Side chains at the interface of an antibody and an ArsR-type protein

The starting design is an antibody Fv set against a largely helical surface of an HTH arsR-type domain-containing protein from Exiguobacterium. All structures, and the effect of every sequence change, are computed predictions rather than measurements.

Target sequence: MNTDVETVSAYLKLLSDGIRLDMLNRLQEREHCVCDFVNVYGISQPAISRHLKLLRQAHIILERRDRQWIHFRLNPDHSHYALLVTILETLERPSLTEGNMC

Starting design: VH: QVQLVQSGAEVKKPGASVKVSCKASGYTFTDYDIHWVRQAPGQGLEWVGWILTEEGLIFYAQKFRGRVTMTRDTSISTAYMELSRLRSDDTAVYYCAREADLDWISDFALDPWGRGTLVTVSS VL: QAVLTQPPSVSGAPGQRVTISCTGSSSNIGAQSYVHWYQQLPGTAPKLLIYENNKRLSGVPDRFSGSKSGTSASLAITGLQAEDEADYYCQSSDSSTFATVFGGGTQLTVL

Folding the sequences together gives this model.
């Protein structure tokens, strides 16, 4: 497990955005696509896509393509995955009544 | 045309630092991240790290821990890489490269590349 | 020692087919990471050739193709031409880190 201060600090900074952290909390429950997140947060699709891109480029999340849809999930092989789970366990579970369009 | 223009060649002594610049043009600088890749003479490509141009966060290869700093100035669309405590085996061409503009996820694909900056470290 | 292993050199005659292998591990190529390929002509910067395992960048001839299976990837060049003489690098990301890595490179000689 990588434990150097600079790497962990960069990781925590990526998680520190409120929308990105909430996305990860939701992904802990199930896979989501872009449209799910657009409906939940009510911000533009390019803004949602930028958040997902940052998480994907850092390998915090993974995607799978199913026909024309891209579904996102957490990456359990990430070197800091156990830390992520610990952080998410401090959060309330997300509501399941929104973001239900994929 | 999307271009990355790098600063000129540098000659340094062991123990010094070098700062290489990479000026972007032809696109919105903060829309795409910048990577740094080096190539020692006669050798292969070695990834140094990347900077998220909008947020300024950096990630780098473990071997450069404590020696590399990457910054950017969004007002002039320029990224910088500084490597400190130089050794003779840091002699290389240092490239900046942009996150490729692909359909959805680039996954570290790089396009275009700068022409490279030769850094020579010798006593 | 590169994390992604490529043969140091390959050769072929004009018109023939060559392949360049890229062998990784379960933590990179085997872990859903995409493989990208670059061409580096002598004295120039690398250029993206193939992305996402098998997709050609615009302007790349269709005689270049990529594939990925298990923990390995392959670049195939058919109808080999003199201008294909270059170094070729594979790239894949390590899904356990924030990093990407390149293969050691393969020098293609056109005889």
């Amino acid at each position: 497990m990588n434990t150097d201060v600079e790497t962990v600090s960069a990781y925590l900074k990526l998680l520190s955005d409120g929308i990105r952290l909430d996305m990860l909390n939701r992904l802990q429950e199930r896979e989501h696509c872009v449209c799910d997140f657009v409906n939940v947060y009510g911000i533009s699709q390019p803004a949602i896509s930028r958040h997902l891109k940052l998480l994907r480029q850092a390998h915090i999340i993974l995607e799978r393509r199913d026909r024309q849809w891209i579904h996102f999930r957490l990456n359990p092989d990430h070197s800091h995955y156990a830390l992520l789970v610990t952080i998410l366990e401090t959060l309330e579970r997300p509501s399941l009544t929104e973001g239900n369009m994929c | 045309q999307v271009q990355l223009v790098q600063s000129g060649a540098e000659v340094k002594k062991p123990g010094a630092s070098v700062k290489v610049s990479c000026k972007a043009s032809g696109y919105t600088f903060t829309d795409y991240d910048i990577h740094w890749v080096r190539q020692a003479p006669g050798q292969g490509l070695e990834w140094v790290g990347w900077i998220l141009t909008e947020e300024g966060l950096i990630f780098y290869a473990q071997k450069f821990r404590g020696r590399v700093t990457m910054t950017r100035d969004t007002s002039i669309s320029t990224a910088y890489m500084e490597l400190s405590r130089l050794r003779s085996d840091d002699t290389a061409v240092y490239y900046c490269a942009r996150e490729a503009d692909l359909d959805w996820i680039s996954d570290f694909a790089l396009d275009p590349w700068g022409r490279g900056t030769l850094v020579t470290v010798s006593s | 020692q590169a994390v992604l292993t490529q043969p140091p050199s390959v050769s072929g005659a004009p018109g023939q087919r060559v392949t360049i292998s890229c062998t990784g591990s379960s933590s990179n190529i085997g872990a859903q990471s995409y493989v990208h390929w670059y061409q580096q002509l002598p004295g120039t910067a690398p250029k993206l050739l193939i992305y996402e395992n098998n997709k050609r960048l615009s302007g790349v001839p269709d005689r270049f193709s990529g594939s990925k299976s298990g923990t390995s990837a392959s670049l195939a060049i058919t109808g080999l031409q003199a201008e294909d003489e270059a170094d070729y690098y594979c790239q894949s990301s390590d899904s356990s880190t924030f990093a990407t890595v390149f293969g050691g490179g393969t020098q293609l000689t056109v005889l």

Numbering is sequential along each chain, not by an antibody scheme. Binder residues are marked heavy or light, and unmarked residues are the target's. Acidic heavy-chain residues pair with Arg20, Arg50, Lys53 and Arg56, while the second heavy loop lies over Ala10, Leu14 and Leu54. The third light loop sits around His59.

The first mutant is light Asn53Asp, at a position with no lasting target contact. It performs like the starting design, which remains the baseline. The aspartate finds no partner either.

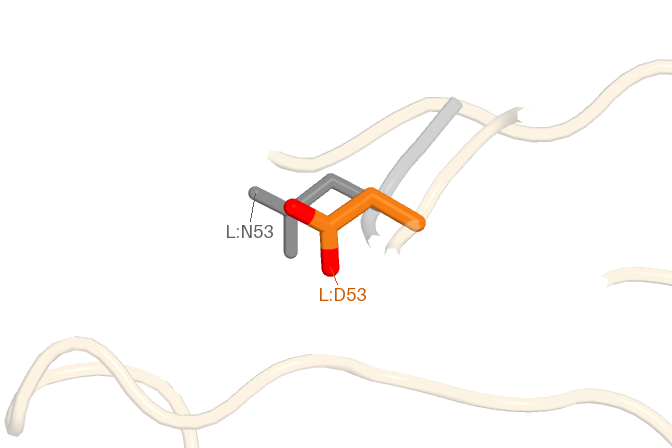
Light Asn53Asp, with the old side chain gray and the new one orange; target residues, blue in close-ups, are too distant to appear. Only one of the repeated predictions is pictured each time, with dashes for its possible hydrogen bonds; some don't hold up in repeat predictions, and the text doesn't count them.

Next comes light Ser93Asn/Phe98Val. The serine grazes His59, and the phenylalanine rests against Thr7, Tyr11, Ala58, His78 and His80. This mutant outperforms the baseline in silico, and both replacements are kept. The asparagine hydrogen-bonds to the Gln57 backbone and leans on His59, while the valine settles on Ala10 and Leu14. Heavy Ile58 and heavy Phe59 also gain contact with Lys13. A smaller hydrophobic group and a longer polar one may let the antibody seat differently, though neither can be credited alone.

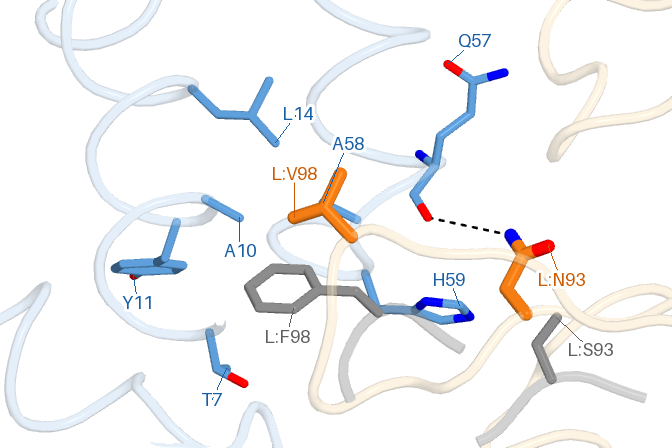
Light Ser93Asn/Phe98Val with target Ala10, Tyr11, Leu14, Gln57 and His59.

Heavy Phe108His/light Lys55Gln changes a ring lying on Gln57 and a lysine near the similarly charged Arg65. The pair underperforms and is dropped. Histidine stays against Gln57 and adds a hydrogen bond, and glutamine loses touch with the target. Both changes look helpful, so the contacts do not explain the result.

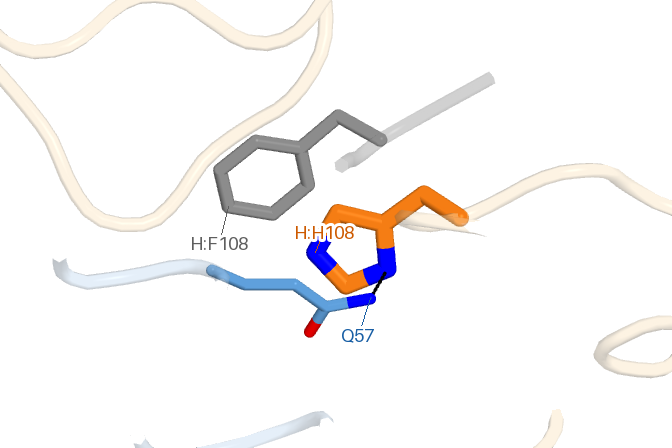
Heavy Phe108His beside target Gln57.

Heavy Ser106Thr alters a serine that hydrogen-bonds to Gln57. The outcome is about even, and serine stays. Threonine only brushes Lys53 and Gln57, which suggests that the bond contributes little.

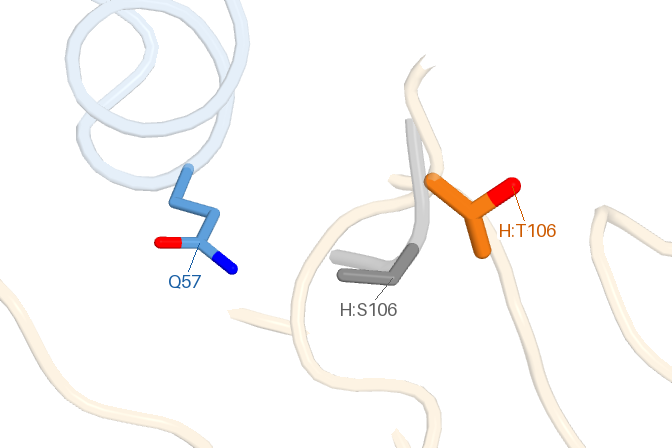
Heavy Ser106Thr beside target Gln57.

In heavy Thr30Asp, the original residue hardly reaches Arg50. The mutant ties with the baseline and is set aside. Aspartate forms no salt bridge, probably because it is too distant. Hydrogen bonds from heavy Ser106 and light Asn93 to Gln57 disappear without evident cost.

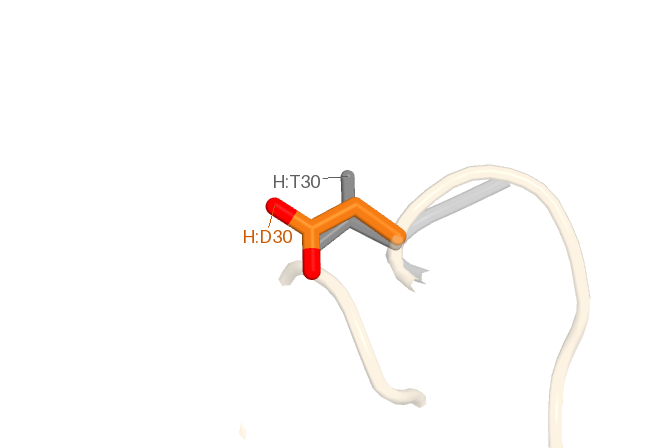
Heavy Thr30Asp, with no target residue near enough to draw.

Heavy Asp103Glu lengthens an acid that is paired with target Arg65. Performance holds steady, and aspartate is retained. Glutamate has no stable partner, heavy Ile105 shifts from Glu63 to Lys53, and backbone hydrogen bonds with Lys13 and Arg56 go. The salt bridge seems dispensable, as exposed ion pairs often are when water competes for them.

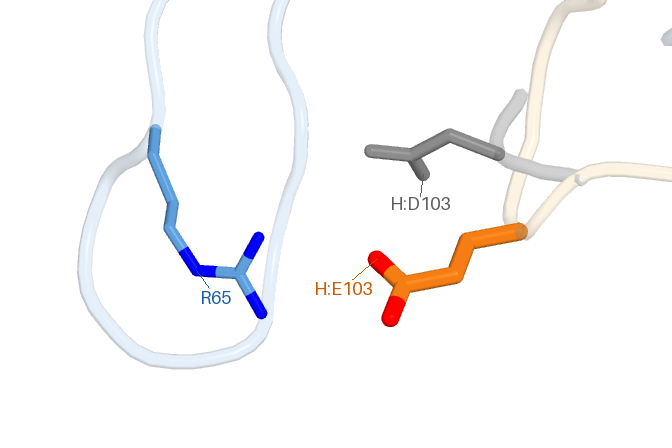
Heavy Asp103Glu with target Arg65.

Heavy Tyr32Lys replaces a ring at the fringe of Arg50. It neither gains nor loses, so the baseline stands. Lysine is just as peripheral, which may be why its positive charge is tolerated near an arginine.

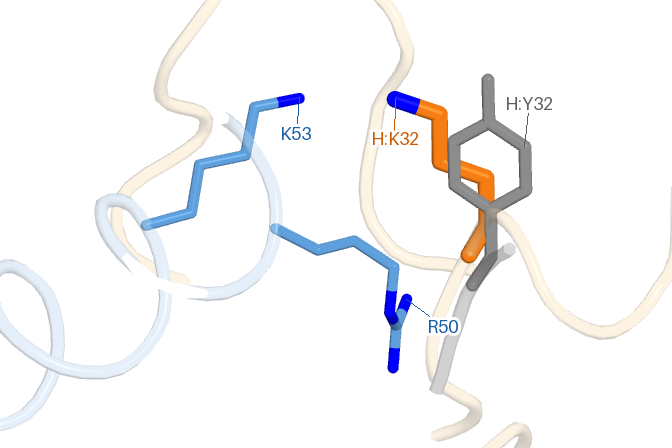
Heavy Tyr32Lys with target Arg50 and Lys53.

Now consider heavy Phe59Val/light Gln32Tyr. The phenylalanine covers Ala10, Lys13 and Leu14, while the glutamine touches Leu62 and has a backbone hydrogen bond with Arg56. In silico the combination underperforms, and it is discarded. Valine no longer reaches the target. Tyrosine preserves the glutamine's contacts, adds packing against His59, Asn75 and Asp77, and hydrogen-bonds to Asp77. Uncovering the hydrophobic helix surface is the likelier cause, although this mutant cannot separate the two replacements.

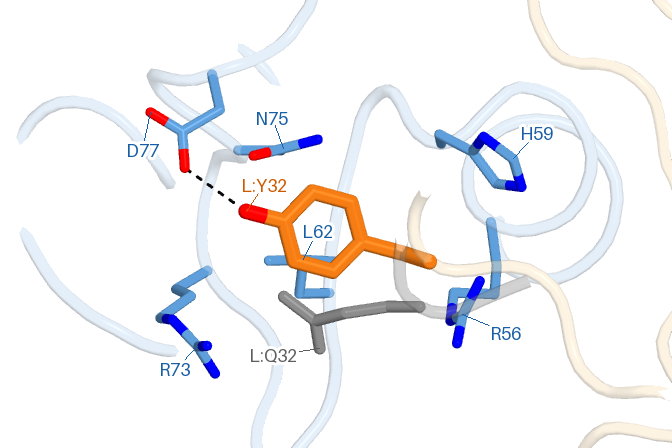
Light Gln32Tyr among target Arg56, His59, Leu62, Asn75 and Asp77.

Heavy Tyr32Phe removes the hydroxyl from the tyrosine that skims Arg50. The result matches the baseline, which is unchanged. Phenylalanine makes no persistent contact, again suggesting a position at the margin of the interface.

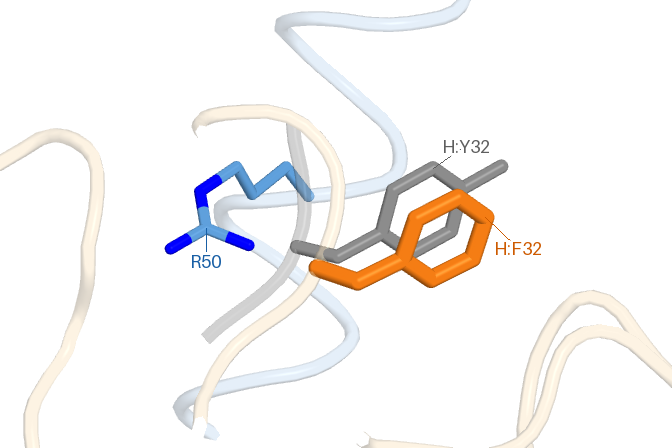
Heavy Tyr32Phe near target Arg50.

Heavy Tyr32His/Asp107Glu changes that same tyrosine along with an aspartate in faint contact with Arg56 and Gln57. The mutant comes out level and is not adopted. Histidine remains on the edge of Arg50. Glutamate forms a salt bridge with Arg56 and lies against Gln57, but heavy Ser106 loses its bond to Gln57, so contacts may simply have been traded.

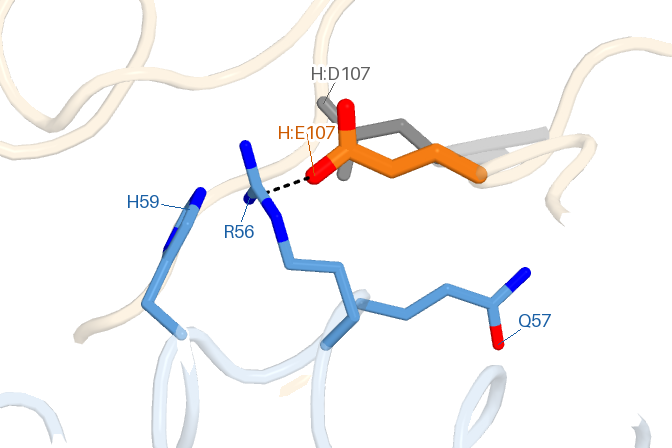
Heavy Asp107Glu with target Arg56, Gln57 and His59.

Heavy Leu52Gly deletes a side chain resting on Leu54. There is no appreciable change, and leucine stays. Glycine only grazes Arg50, and heavy Glu55 loses both its salt bridge to Arg20 and its unfavorable closeness to Asp17. Those electrostatic effects might cancel, but the contacts leave it unclear why the lost packing costs so little.

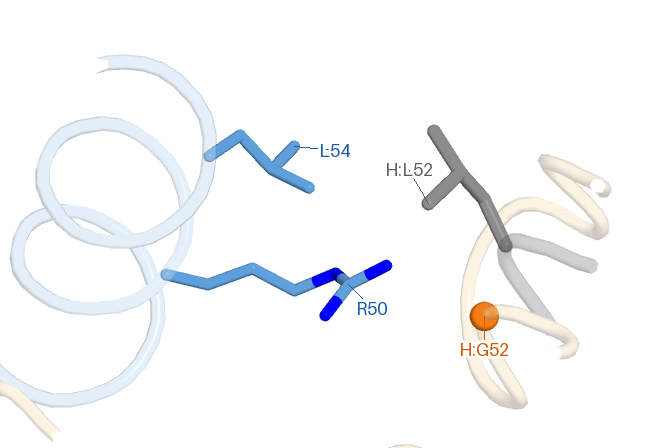
Heavy Leu52Gly with target Arg50 and Leu54.

Heavy Glu55Met/light Ser33Arg replaces that glutamate near Arg20 and Asp17, together with a serine hydrogen-bonded to His59. The mutant underperforms the baseline, so neither replacement is kept. Methionine finds no steady contact. Arginine lies on His59 and bonds to the Gln57 backbone, but brings positive charge close to Arg56, and light Asn93, light Ser95 and light Val98 all lose contacts. Since losing the Arg20 bridge is tolerated in the glycine mutant, repulsion and crowding by arginine are plausible causes, though not isolated ones.

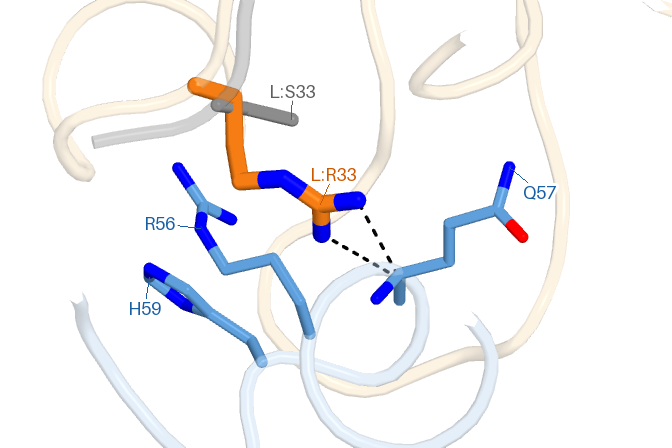
Light Ser33Arg with target Arg56, Gln57 and His59.

Light Ser95Asp changes a serine that sits against His59. It runs even with the baseline and is left behind. Aspartate adds a hydrogen bond to His59, and heavy Asp107 pairs with Arg56 as heavy Ser106 releases Gln57. The new polar contacts may only just repay the cost of shedding water.

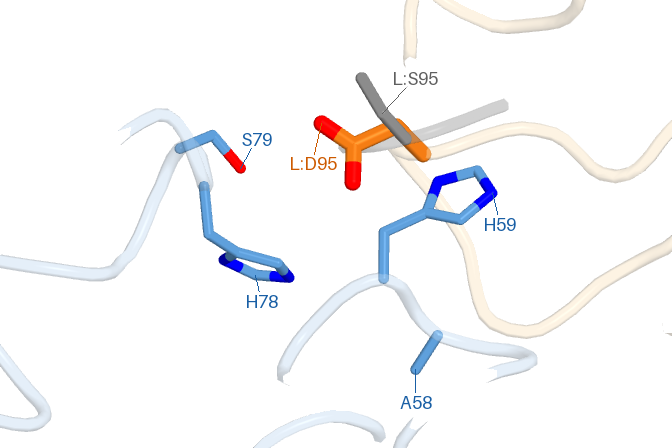
Light Ser95Asp with target Ala58, His59, His78 and Ser79.

Heavy Asp107Glu now appears alone, again replacing an aspartate that scarcely meets Arg56 and Gln57. Performance is essentially unchanged, and the baseline stands. Glutamate bridges to Arg56, presses on Gln57 and hydrogen-bonds to His59, while the heavy Ser106 bond is lost. Extra reach at this position apparently brings no net benefit.

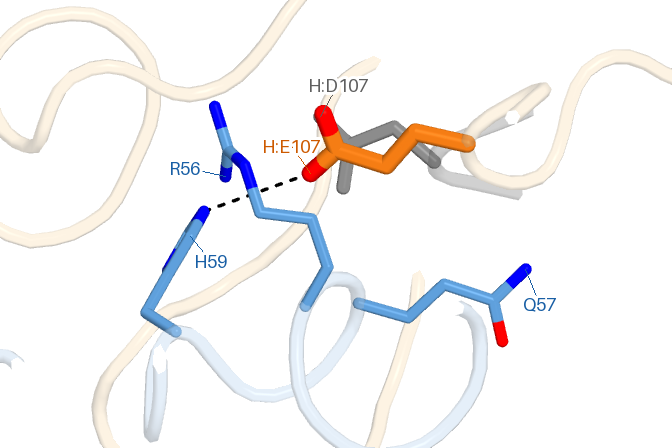
Heavy Asp107Glu beside target Arg56, Gln57 and His59.

Light Gln32Tyr is also tried alone, replacing the glutamine that meets Leu62 and Arg56. It outperforms in silico and becomes the baseline. The backbone bond with Arg56 survives, the ring spreads over His59, Leu62 and Asn75, and a hydrogen bond reaches Asp77. Tyrosine probably suits this mixed surface because it offers a broad face and a polar tip. The result also points to heavy Phe59Val as the liability in the earlier pair.

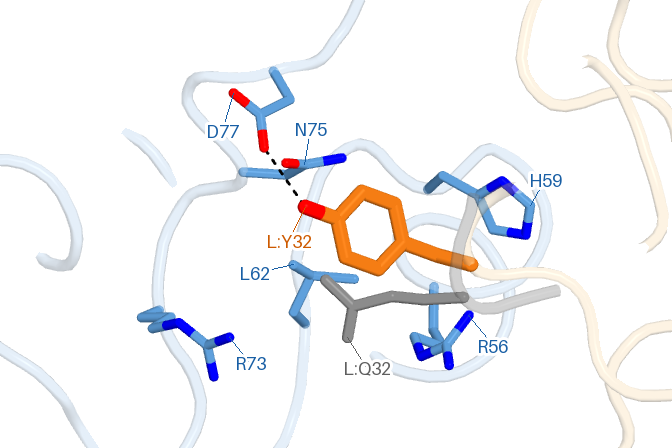
Light Gln32Tyr with target Arg56, His59, Leu62, Asn75 and Asp77.

Light Tyr32Ala/Asn93Tyr exchanges that ring, with its reach from His59 to Asp77, and the asparagine bonded to the Gln57 backbone. This pair underperforms and is not carried forward. Alanine keeps the Arg56 and His59 contacts but gives up Leu62, Asn75 and Asp77. The new tyrosine lies on Gln57 and Ala58 without the hydrogen bond. Lost coverage probably matters, though added bulk at light position 93 may contribute.

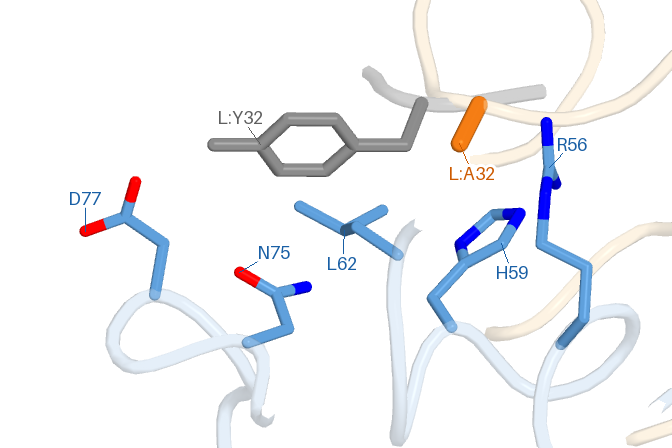
Light Tyr32Ala with target Arg56, His59, Leu62, Asn75 and Asp77.

Heavy Trp50Phe shrinks an aromatic side chain that contacts Leu54 and Gln57. The mutant outperforms the baseline in silico and takes its place. Phenylalanine retains only Leu54. Heavy Asp31 now meets Pro46, heavy Asp33 packs against Arg50, and heavy Ala100 gains a backbone hydrogen bond with Lys53. In exchange, heavy Glu99 loses its bridge to Lys53, heavy Trp104 leaves Phe72, and light Tyr32 leaves Asn75. The smaller ring may let the heavy loops fit better along the helix bearing Arg50.

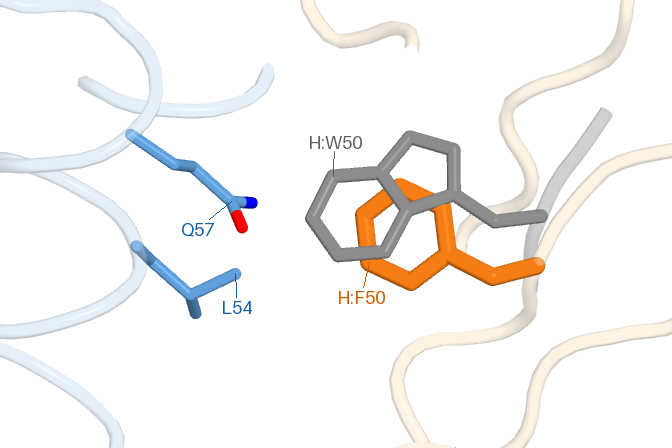
Heavy Trp50Phe with target Leu54 and Gln57.

The best design overall carries heavy Trp50Phe and light Gln32Tyr/Ser93Asn/Phe98Val. It far outperforms the starting design in silico, although its interface is predicted with only moderate confidence.

Final design: VH: QVQLVQSGAEVKKPGASVKVSCKASGYTFTDYDIHWVRQAPGQGLEWVGFILTEEGLIFYAQKFRGRVTMTRDTSISTAYMELSRLRSDDTAVYYCAREADLDWISDFALDPWGRGTLVTVSS VL: QAVLTQPPSVSGAPGQRVTISCTGSSSNIGAYSYVHWYQQLPGTAPKLLIYENNKRLSGVPDRFSGSKSGTSASLAITGLQAEDEADYYCQSNDSSTVATVFGGGTQLTVL

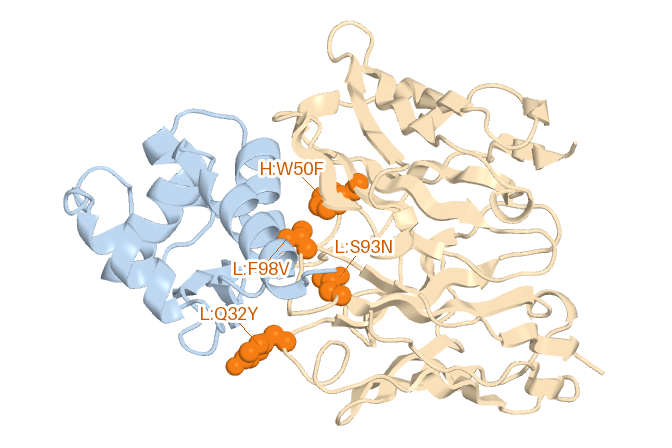
The final complex, with the target pale blue, the binder pale orange and side chains that differ from the start as orange spheres.

Against this target, the predictions favor well-sized hydrophobic and aromatic side chains: phenylalanine at heavy 59 over Ala10, Lys13 and Leu14, phenylalanine rather than tryptophan at heavy 50 on Leu54, and tyrosine at light 32 spanning His59, Leu62 and Asp77. They also favor, as a pair, asparagine at light 93 near Gln57 and a compact valine at light 98 on Ala10 and Leu14. Heavy-chain acids still face the target's arginines, but adding or lengthening acids brings no predicted gain, nor does varying the peripheral heavy positions 30 and 32.

The predictions argue against shrinking heavy Phe59 to valine. They also disfavor light Tyr32Ala/Asn93Tyr, heavy Phe108His/light Lys55Gln and heavy Glu55Met/light Ser33Arg, each tested only as a pair. The cautious reading is to preserve the rings at heavy 59, heavy 108 and light 32, and to keep bulky positive side chains away from target Arg56.